Designing an antibody Fv against a DUF551 domain-containing protein

The binder covers a largely acidic surface of its target, a DUF551 domain-containing protein. Strands there present valine, leucine, alanine and methionine side chains among charged ones, and the neighbouring loops are rich in glutamate.

Target sequence: MTTDNWIKVEEKLPNENETVWITNGKGWVALGCLAYVEDGYLWGISNGEIYPKDGKIMTEVDLEEELDVKFWHSVPDIPKILKQTTQDDNTR

Starting Fv: VH: QVQLVESGPALVKPTQTLTLTCSFSGFSLSADRLTISWIRQPPGKALEWLALILSERFKLYSSSLKTRLTISKDTSKSQVVLTMTNMDPVDTATYYCARVTYDVALDTVFLSLWGRGTLVTVSS VL: QPVLTQPPSASGTPGQRVTISCSGSSSNIGSNGVSWYQQVPGTAPKLLIYGNSTRRSGVPDRFSGSKSATSASLAISGLQSEDEADYYCAAQDGPRSLATVFGGGTKLTVL

Structure prediction before any mutation:
Amino acid sequence: MTTDNWIKVEEKLPNENETVWITNGKGWVALGCLAYVEDGYLWGISNGEIYPKDGKIMTEVDLEEELDVKFWHSVPDIPKILKQTTQDDNTR
Amino acid sequence: QVQLVESGPALVKPTQTLTLTCSFSGFSLSADRLTISWIRQPPGKALEWLALILSERFKLYSSSLKTRLTISKDTSKSQVVLTMTNMDPVDTATYYCARVTYDVALDTVFLSLWGRGTLVTVSS
Amino acid sequence: QPVLTQPPSASGTPGQRVTISCSGSSSNIGSNGVSWYQQVPGTAPKLLIYGNSTRRSGVPDRFSGSKSATSASLAISGLQSEDEADYYCAAQDGPRSLATVFGGGTKLTVL
Repeated sequence: MTTDNWIKVEEKLPNENETVWITNGKGWVALGCLAYVEDGYLWGISNGEIYPKDGKIMTEVDLEEELDVKFWHSVPDIPKILKQTTQDDNTR
Repeated sequence: QVQLVESGPALVKPTQTLTLTCSFSGFSLSADRLTISWIRQPPGKALEWLALILSERFKLYSSSLKTRLTISKDTSKSQVVLTMTNMDPVDTATYYCARVTYDVALDTVFLSLWGRGTLVTVSS
Repeated sequence: QPVLTQPPSASGTPGQRVTISCSGSSSNIGSNGVSWYQQVPGTAPKLLIYGNSTRRSGVPDRFSGSKSATSASLAISGLQSEDEADYYCAAQDGPRSLATVFGGGTKLTVL
């Protein structure tokens, strides 16, 4: 994905069930998500377990209180061939 | 290879304070990214959740044991420490630490990786 | 005292299908995903299933999970001798909680 359109977290947050690219704008980029747990929002950073579900890329994350996320960007949907031929969505 | 290893005394006397350490290795990122829970299992009995630490400002404790438990992180040593006061023979158990993981699609939390456990015997 | 209720034991012969139930409440199983753990005697628990029905990588597809209302079930088809173990269900203790509650465990014997 080519993108110049990273979104500032102070302007808009991603949906809480959405895998996104995240960065602090300084030196790291990762897959992650925004999670709502214990009556608050926490960022999560992918642990590398990434899989397709319902046409989207999903991931397991480690939740982080102190993760300095400044920008995020959407990830593409999975390729159409995988949506049509995937039969065991419960196996990773 | 990601690993969790529990350490602490094998034997504790009643009324003493137990200190357990969960050490992590094999992670490509700082250990301060890990959310850790402690779970115990008395011999021949069920698993019992004890505590969780995400950060020094985000900790949860079992409601029945919270007055006896303290959990902390030492990120410089890649360790989580659990302290349990006023030990009693009924606290004899294998103590486990486990990695707490969240899944985006399923909006769910689970214990993805467990240490081998360490047996603590509380004996007079 | 475990928060979630499981039968204390279950048994089957090789090749059979066995199910293990897990009963909770609206605040735990009813609001959150269920995970299942296998504990072979003398070893630490190992994650089998999370999110009610999603198998962890490397878990054989003869293990399956389901949830209905405030109850969950683990099924093992094609039962094998190495499946002899204790099985624990778990859920979050409240909606969107990070705290965990466990079942009492079920000892599965393969006859």

Binder residues are marked HC for the heavy chain or LC for the light chain, and unmarked residues belong to the target. Numbering runs sequentially along each chain, with no antibody scheme applied. All structures and binding outcomes here are computed rather than measured. Each trial starts from the best design so far, called the reference, and is compared with it.

1. HC S55 hydrogen-bonds to target E65, HC D103 hydrogen-bonds to Y51, and LC D93 has no lasting contact. Would a variant with HC S55->N, HC D103->N and LC D93->A beat the reference at binding? Probably not; it is predicted to fall short. Both asparagines keep the hydrogen bonds, and HC N103 leans on E60, but packing around E64 and E65 thins. That may explain the decline, though no single swap can be blamed.

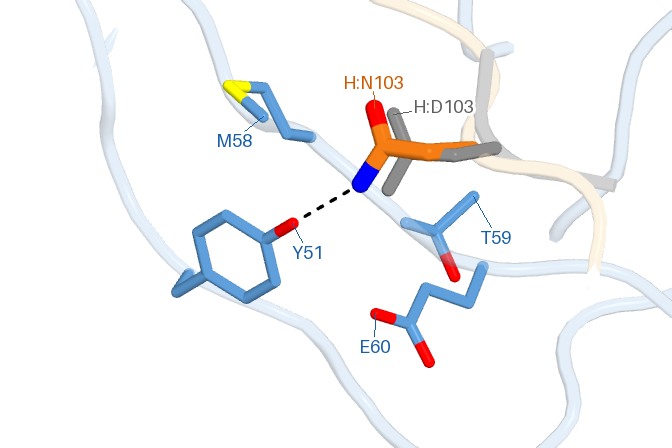
HC D103->N near target Y51 and E60, with the old side chain gray, the new one orange and target residues blue. Dashes in these pictures mark polar contacts in a single prediction; the description keeps to bonds found in a majority of the models.

2. HC L54 lies against target L63, E64 and E65, HC A105 touches M58, and LC S97 hydrogen-bonds to E38. Do HC L54->G, HC A105->V and LC S97->R together weaken or strengthen the grip? They weaken the predicted grip severely. No reliable pose emerges, so the new contacts are unknown. Removing the leucine plausibly leaves a gap, but either enlarged side chain could also crowd the interface.

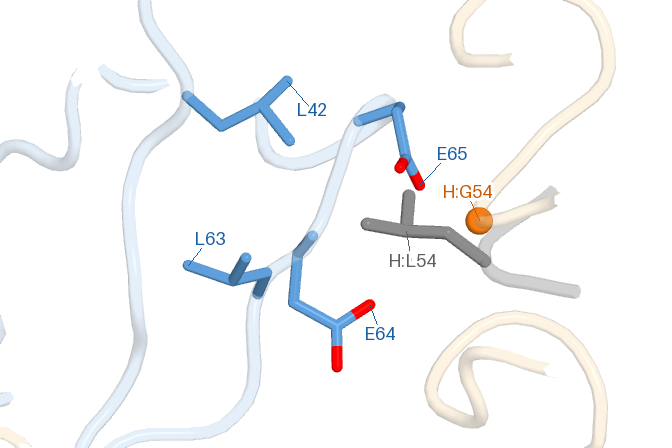
HC L54->G beside target L42, L63, E64 and E65.

3. HC D32, in CDR-H1, only grazes target E64. Would HC D32->S be worth keeping? Yes, predicted binding improves, and this variant becomes the reference. The serine makes no lasting contact itself, but HC T35 gains a hydrogen bond to the L63 backbone and HC S55 reaches E66. Removing a negative charge probably lets the loop settle closer to this acidic stretch.

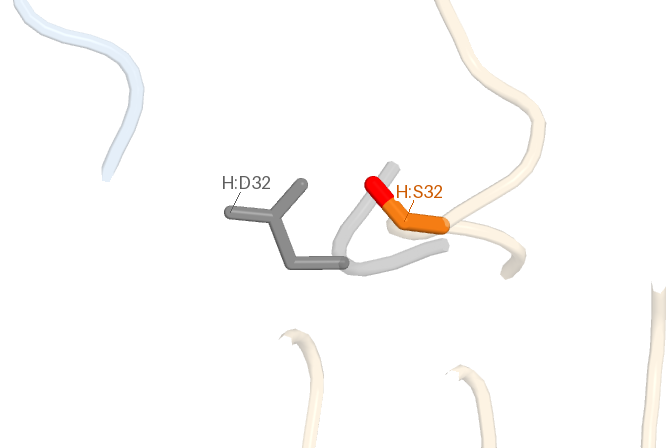
HC D32->S, with the old binder laid onto the new pose and no target residue near enough to draw.

4. HC V104, in CDR-H3, touches target N17, E18, C33 and T59, and shares a backbone hydrogen bond with T59. Would HC V104->I be a gain or a loss for binding? A predicted gain, so the swap joins the reference. Isoleucine keeps the backbone bond, gives up E18, and extends to T19, M58 and V61. Its extra carbon seems to fill a partly hydrophobic pocket while preserving the beta-branched shape that suits pairing with a strand.

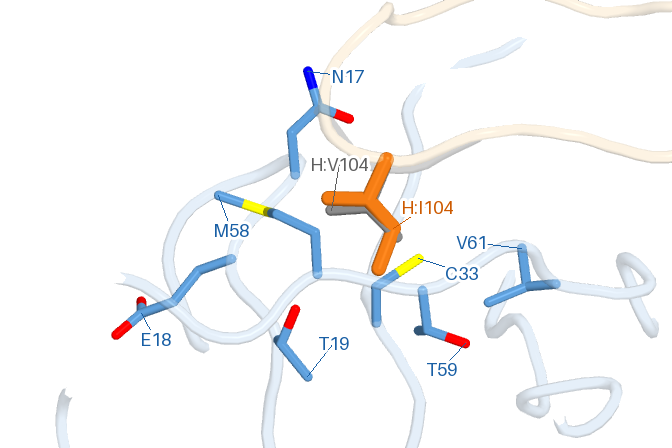
HC V104->I among target N17, T19, C33, M58, T59 and V61.

5. HC R57, in CDR-H2, now only brushes target E65 and E66. If the HC R57->P variant were built, would it outdo the reference? Probably not; its modelled binding is weaker. Proline brushes the same residues, so the contacts do not explain the result. Its ring may restrict the loop's backbone unfavorably.

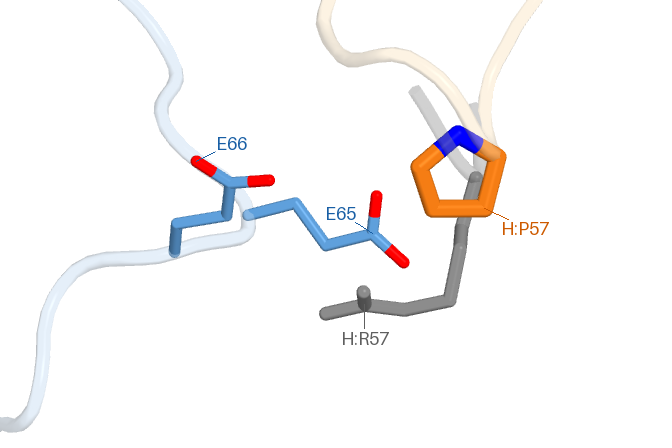
HC R57->P beside target E65 and E66.

6. HC T101 rests on target E60, HC I104 fills the pocket by C33 and V61, and framework residue LC Y50 hydrogen-bonds to E60 and R92. Do HC T101->D, HC I104->W and LC Y50->H loosen or tighten the binder's hold? They are predicted to loosen it greatly, and the complex can no longer be modelled with confidence. Aspartate may repel E60, tryptophan may overfill the pocket, and histidine may not reach tyrosine's partners. This trial cannot separate those possibilities.

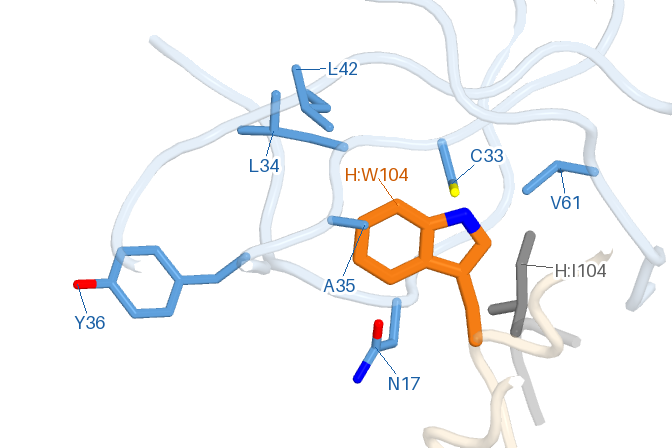
HC I104->W, laid onto the earlier design's pose, near target N17, C33, A35 and V61.

7. HC L34 skims target D62 and HC D107 skims N17, while LC L98 nestles against V37, E38 and L63, with a backbone hydrogen bond to E38. Would HC L34->R, HC D107->Q and LC L98->Y be worth adopting? No, predicted binding declines sharply. HC R34 forms a salt bridge with D62 and HC Q107 meets N17, but LC Y98 loses E38, and some heavy-chain packing disappears elsewhere. The bulky tyrosine may displace CDR-L3, although the other swaps could share the blame.

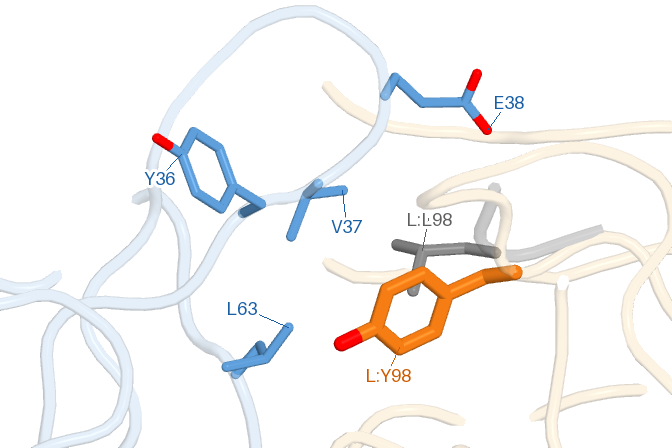
LC L98->Y beside target Y36, V37, E38 and L63.

8. HC L29, in CDR-H1, sits against target W28 and I45. Would HC L29->F be a gain or a loss? Neither, by prediction, so the leucine stays. Phenylalanine holds no steady contact, and HC D103 slips off E60. The patch at W28 and I45 therefore seems to contribute little.

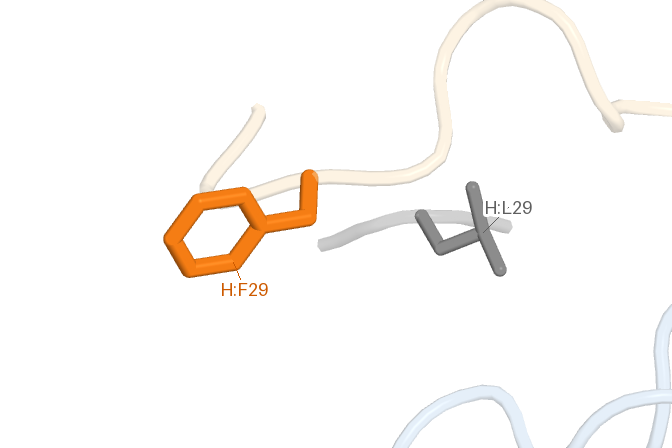
HC L29->F, with the old binder laid onto the new pose and no target residue near enough to draw.

9. HC L60, in CDR-H2, leans on target E38. Assuming HC L60->R were made, would it bind better than the reference? Probably not; they are predicted to be even, and the reference stands. Arginine forms a salt bridge with E38, but LC S97 loses its hydrogen bond to that glutamate and other packing shifts. The gains and losses may simply cancel.

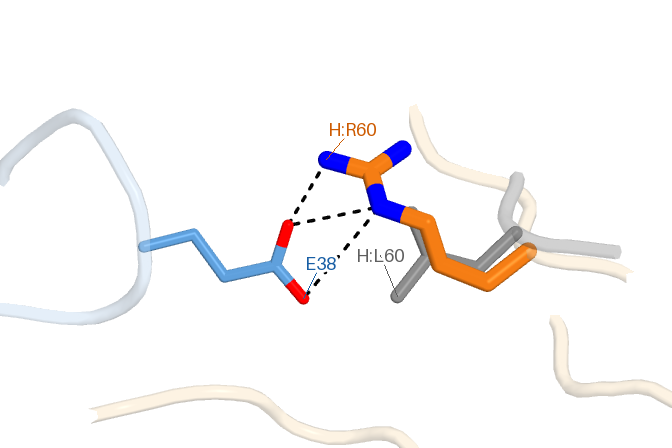
HC L60->R next to target E38.

10. HC R57 still has only glancing contact with target E65 and E66. Does HC R57->N weaken or strengthen the grip? Neither; the computed grip is essentially unchanged, and arginine remains. Asparagine just grazes E65. Since the positive charge appears dispensable here, proline's cost in trial 5 more likely comes from its effect on the backbone.

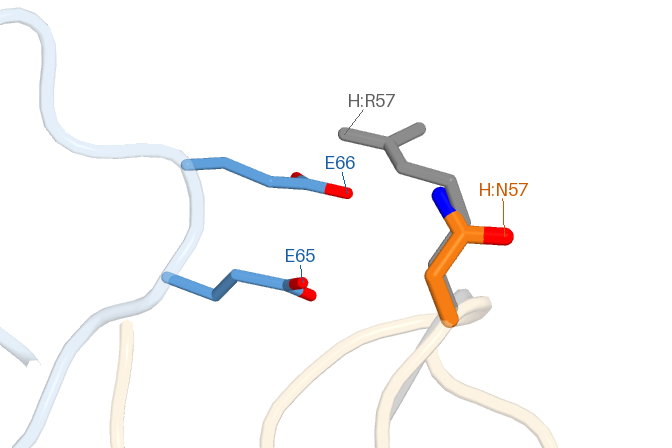
HC R57->N beside target E65 and E66.

11. HC F58 touches target E38, L42 and E65, and HC L60 touches E38. HC Y102 lies across C33, A35, V61 and L63, hydrogen-bonding to N17 and the V61 backbone. Would HC F58->K, HC L60->R and HC Y102->K be worth keeping together? Yes, predicted binding improves, and all three enter the reference. HC K58 retains L42 and E65, and HC R60 forms its salt bridge with E38. HC K102 retains A35, V61, L63 and the backbone bond, while the light chain loses hydrogen bonds from LC Y50 to E60 and LC S97 to E38. Lysine's long stem probably preserves enough packing while its charge suits the acidic surface. HC L60->R alone makes no clear difference, which points to the lysines or the combination, without isolating either lysine.

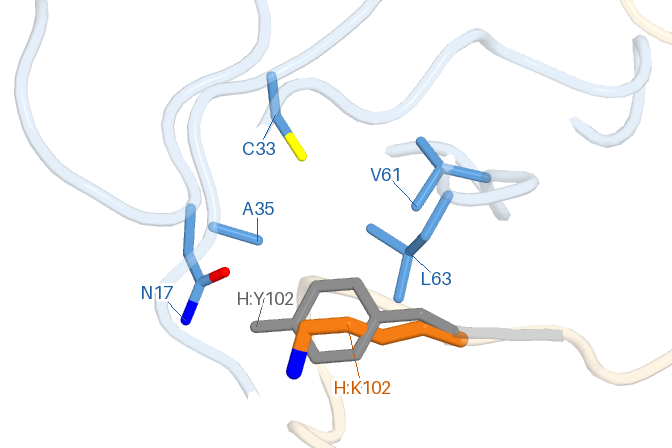
HC Y102->K among target N17, C33, A35, V61 and L63.

12. HC I104 contacts target N17, T19, C33, M58, T59 and V61. Would the reversal HC I104->V be a gain or a loss? A predicted loss, so isoleucine stays. Valine keeps the backbone bond to T59 but no longer reaches T19, M58 or V61. This mirrors trial 4 and supports the idea that filling the pocket matters.

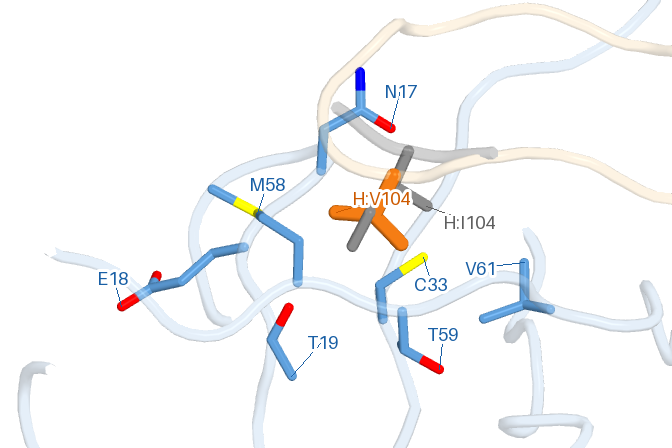
HC I104->V among target N17, T19, C33, M58, T59 and V61.

13. HC V109, in CDR-H3, makes no persistent contact with the target. Would an HC V109->F variant beat the reference? Probably not; their modelled binding is about level, and the swap is left out. Phenylalanine reaches target L63, but HC K102 and LC L98 both lose touch with it. The ring seems merely to take over surface that was already covered.

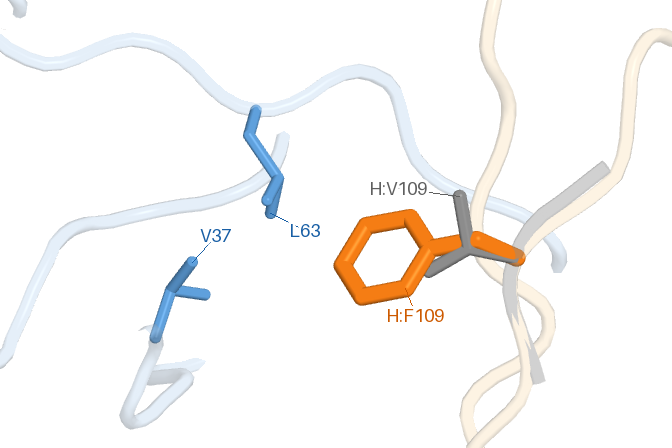
HC V109->F near target V37 and L63.

14. HC R57 now forms a salt bridge with target E65, HC I104 occupies its pocket, and HC V109 has no steady partner. Do HC R57->N, HC I104->V and HC V109->F together weaken or strengthen binding? They are predicted to weaken it. HC N57 only skims E65, HC V104 again loses T19, M58 and V61, and HC F109 meets V37 and L63. The valine is the likeliest cause, since it is the only one of these swaps that does harm when tried alone.

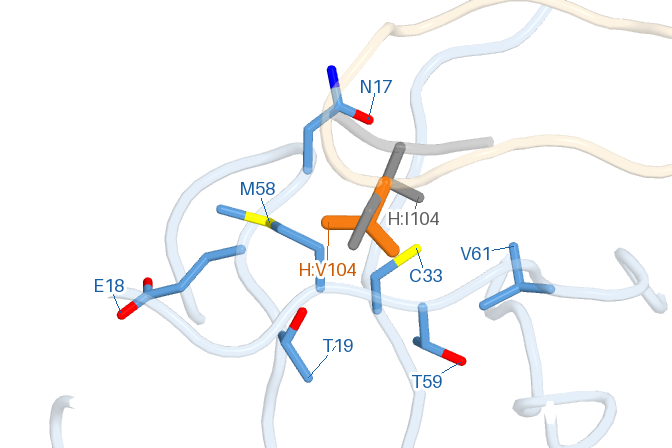
HC I104->V near target N17, E18, T19, C33, M58 and V61.

15. LC L98, in CDR-L3, fits against target V37, E38 and L63 and makes a backbone hydrogen bond to E38. If LC L98->R were adopted, would it be worth keeping? No, predicted binding falls steeply. Arginine gains a salt bridge with E38 but gives up the packing and the backbone bond, and CDR-H1 loses contacts with W28, D62 and L63. Together with trial 7, this suggests that the site needs leucine's compact, nonpolar shape.

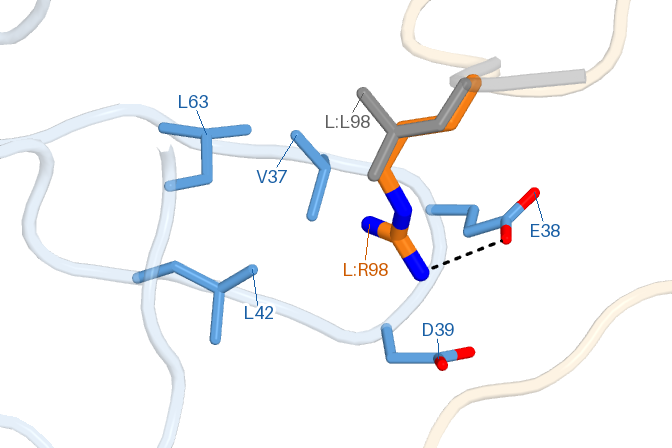
LC L98->R among target V37, E38, D39, L42 and L63.

The best design overall is the one from trial 11, carrying HC D32->S, HC F58->K, HC L60->R, HC Y102->K and HC V104->I. It is predicted to bind far better than the starting Fv, with a confidently modelled interface.

Final Fv: VH: QVQLVESGPALVKPTQTLTLTCSFSGFSLSASRLTISWIRQPPGKALEWLALILSERKKRYSSSLKTRLTISKDTSKSQVVLTMTNMDPVDTATYYCARVTKDIALDTVFLSLWGRGTLVTVSS VL: QPVLTQPPSASGTPGQRVTISCSGSSSNIGSNGVSWYQQVPGTAPKLLIYGNSTRRSGVPDRFSGSKSATSASLAISGLQSEDEADYYCAAQDGPRSLATVFGGGTKLTVL

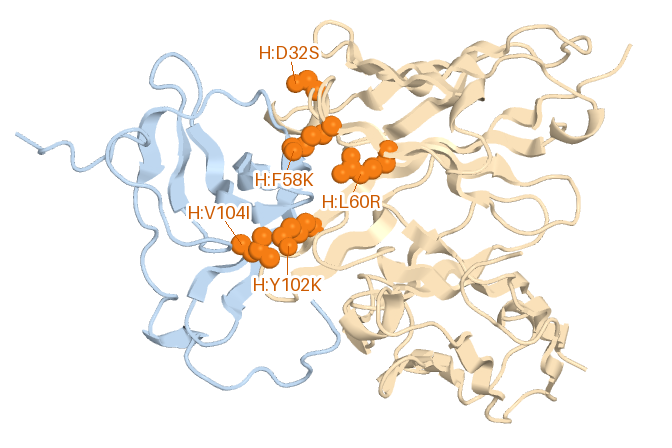
The whole final complex, with the target pale blue, the binder pale orange and side chains that differ from the start as orange spheres.

Against this target, the predictions favor well-fitted aliphatic side chains at two positions: isoleucine at HC 104, reaching T19, M58 and V61, and leucine at LC 98, against V37 and L63. Backbone hydrogen bonds from HC 102 and HC 104 tie CDR-H3 to the target strand at V61 and T59. HC L54 and LC Y50 also sit in the interface, though neither is tested alone.

Around that core, the predictions favor a less negative, more positive binder, with neutral serine at HC 32 and, as a set, lysines at HC 58 and HC 102 and arginine at HC 60. They argue against proline at HC 57, the shorter valine at HC 104 and arginine at LC 98. Glycine at HC 54 and large aromatics at HC 104 or LC 98 are also suspect, but appear only alongside other swaps. A new salt bridge or contact is not expected to help by itself when it displaces interactions the binder already has.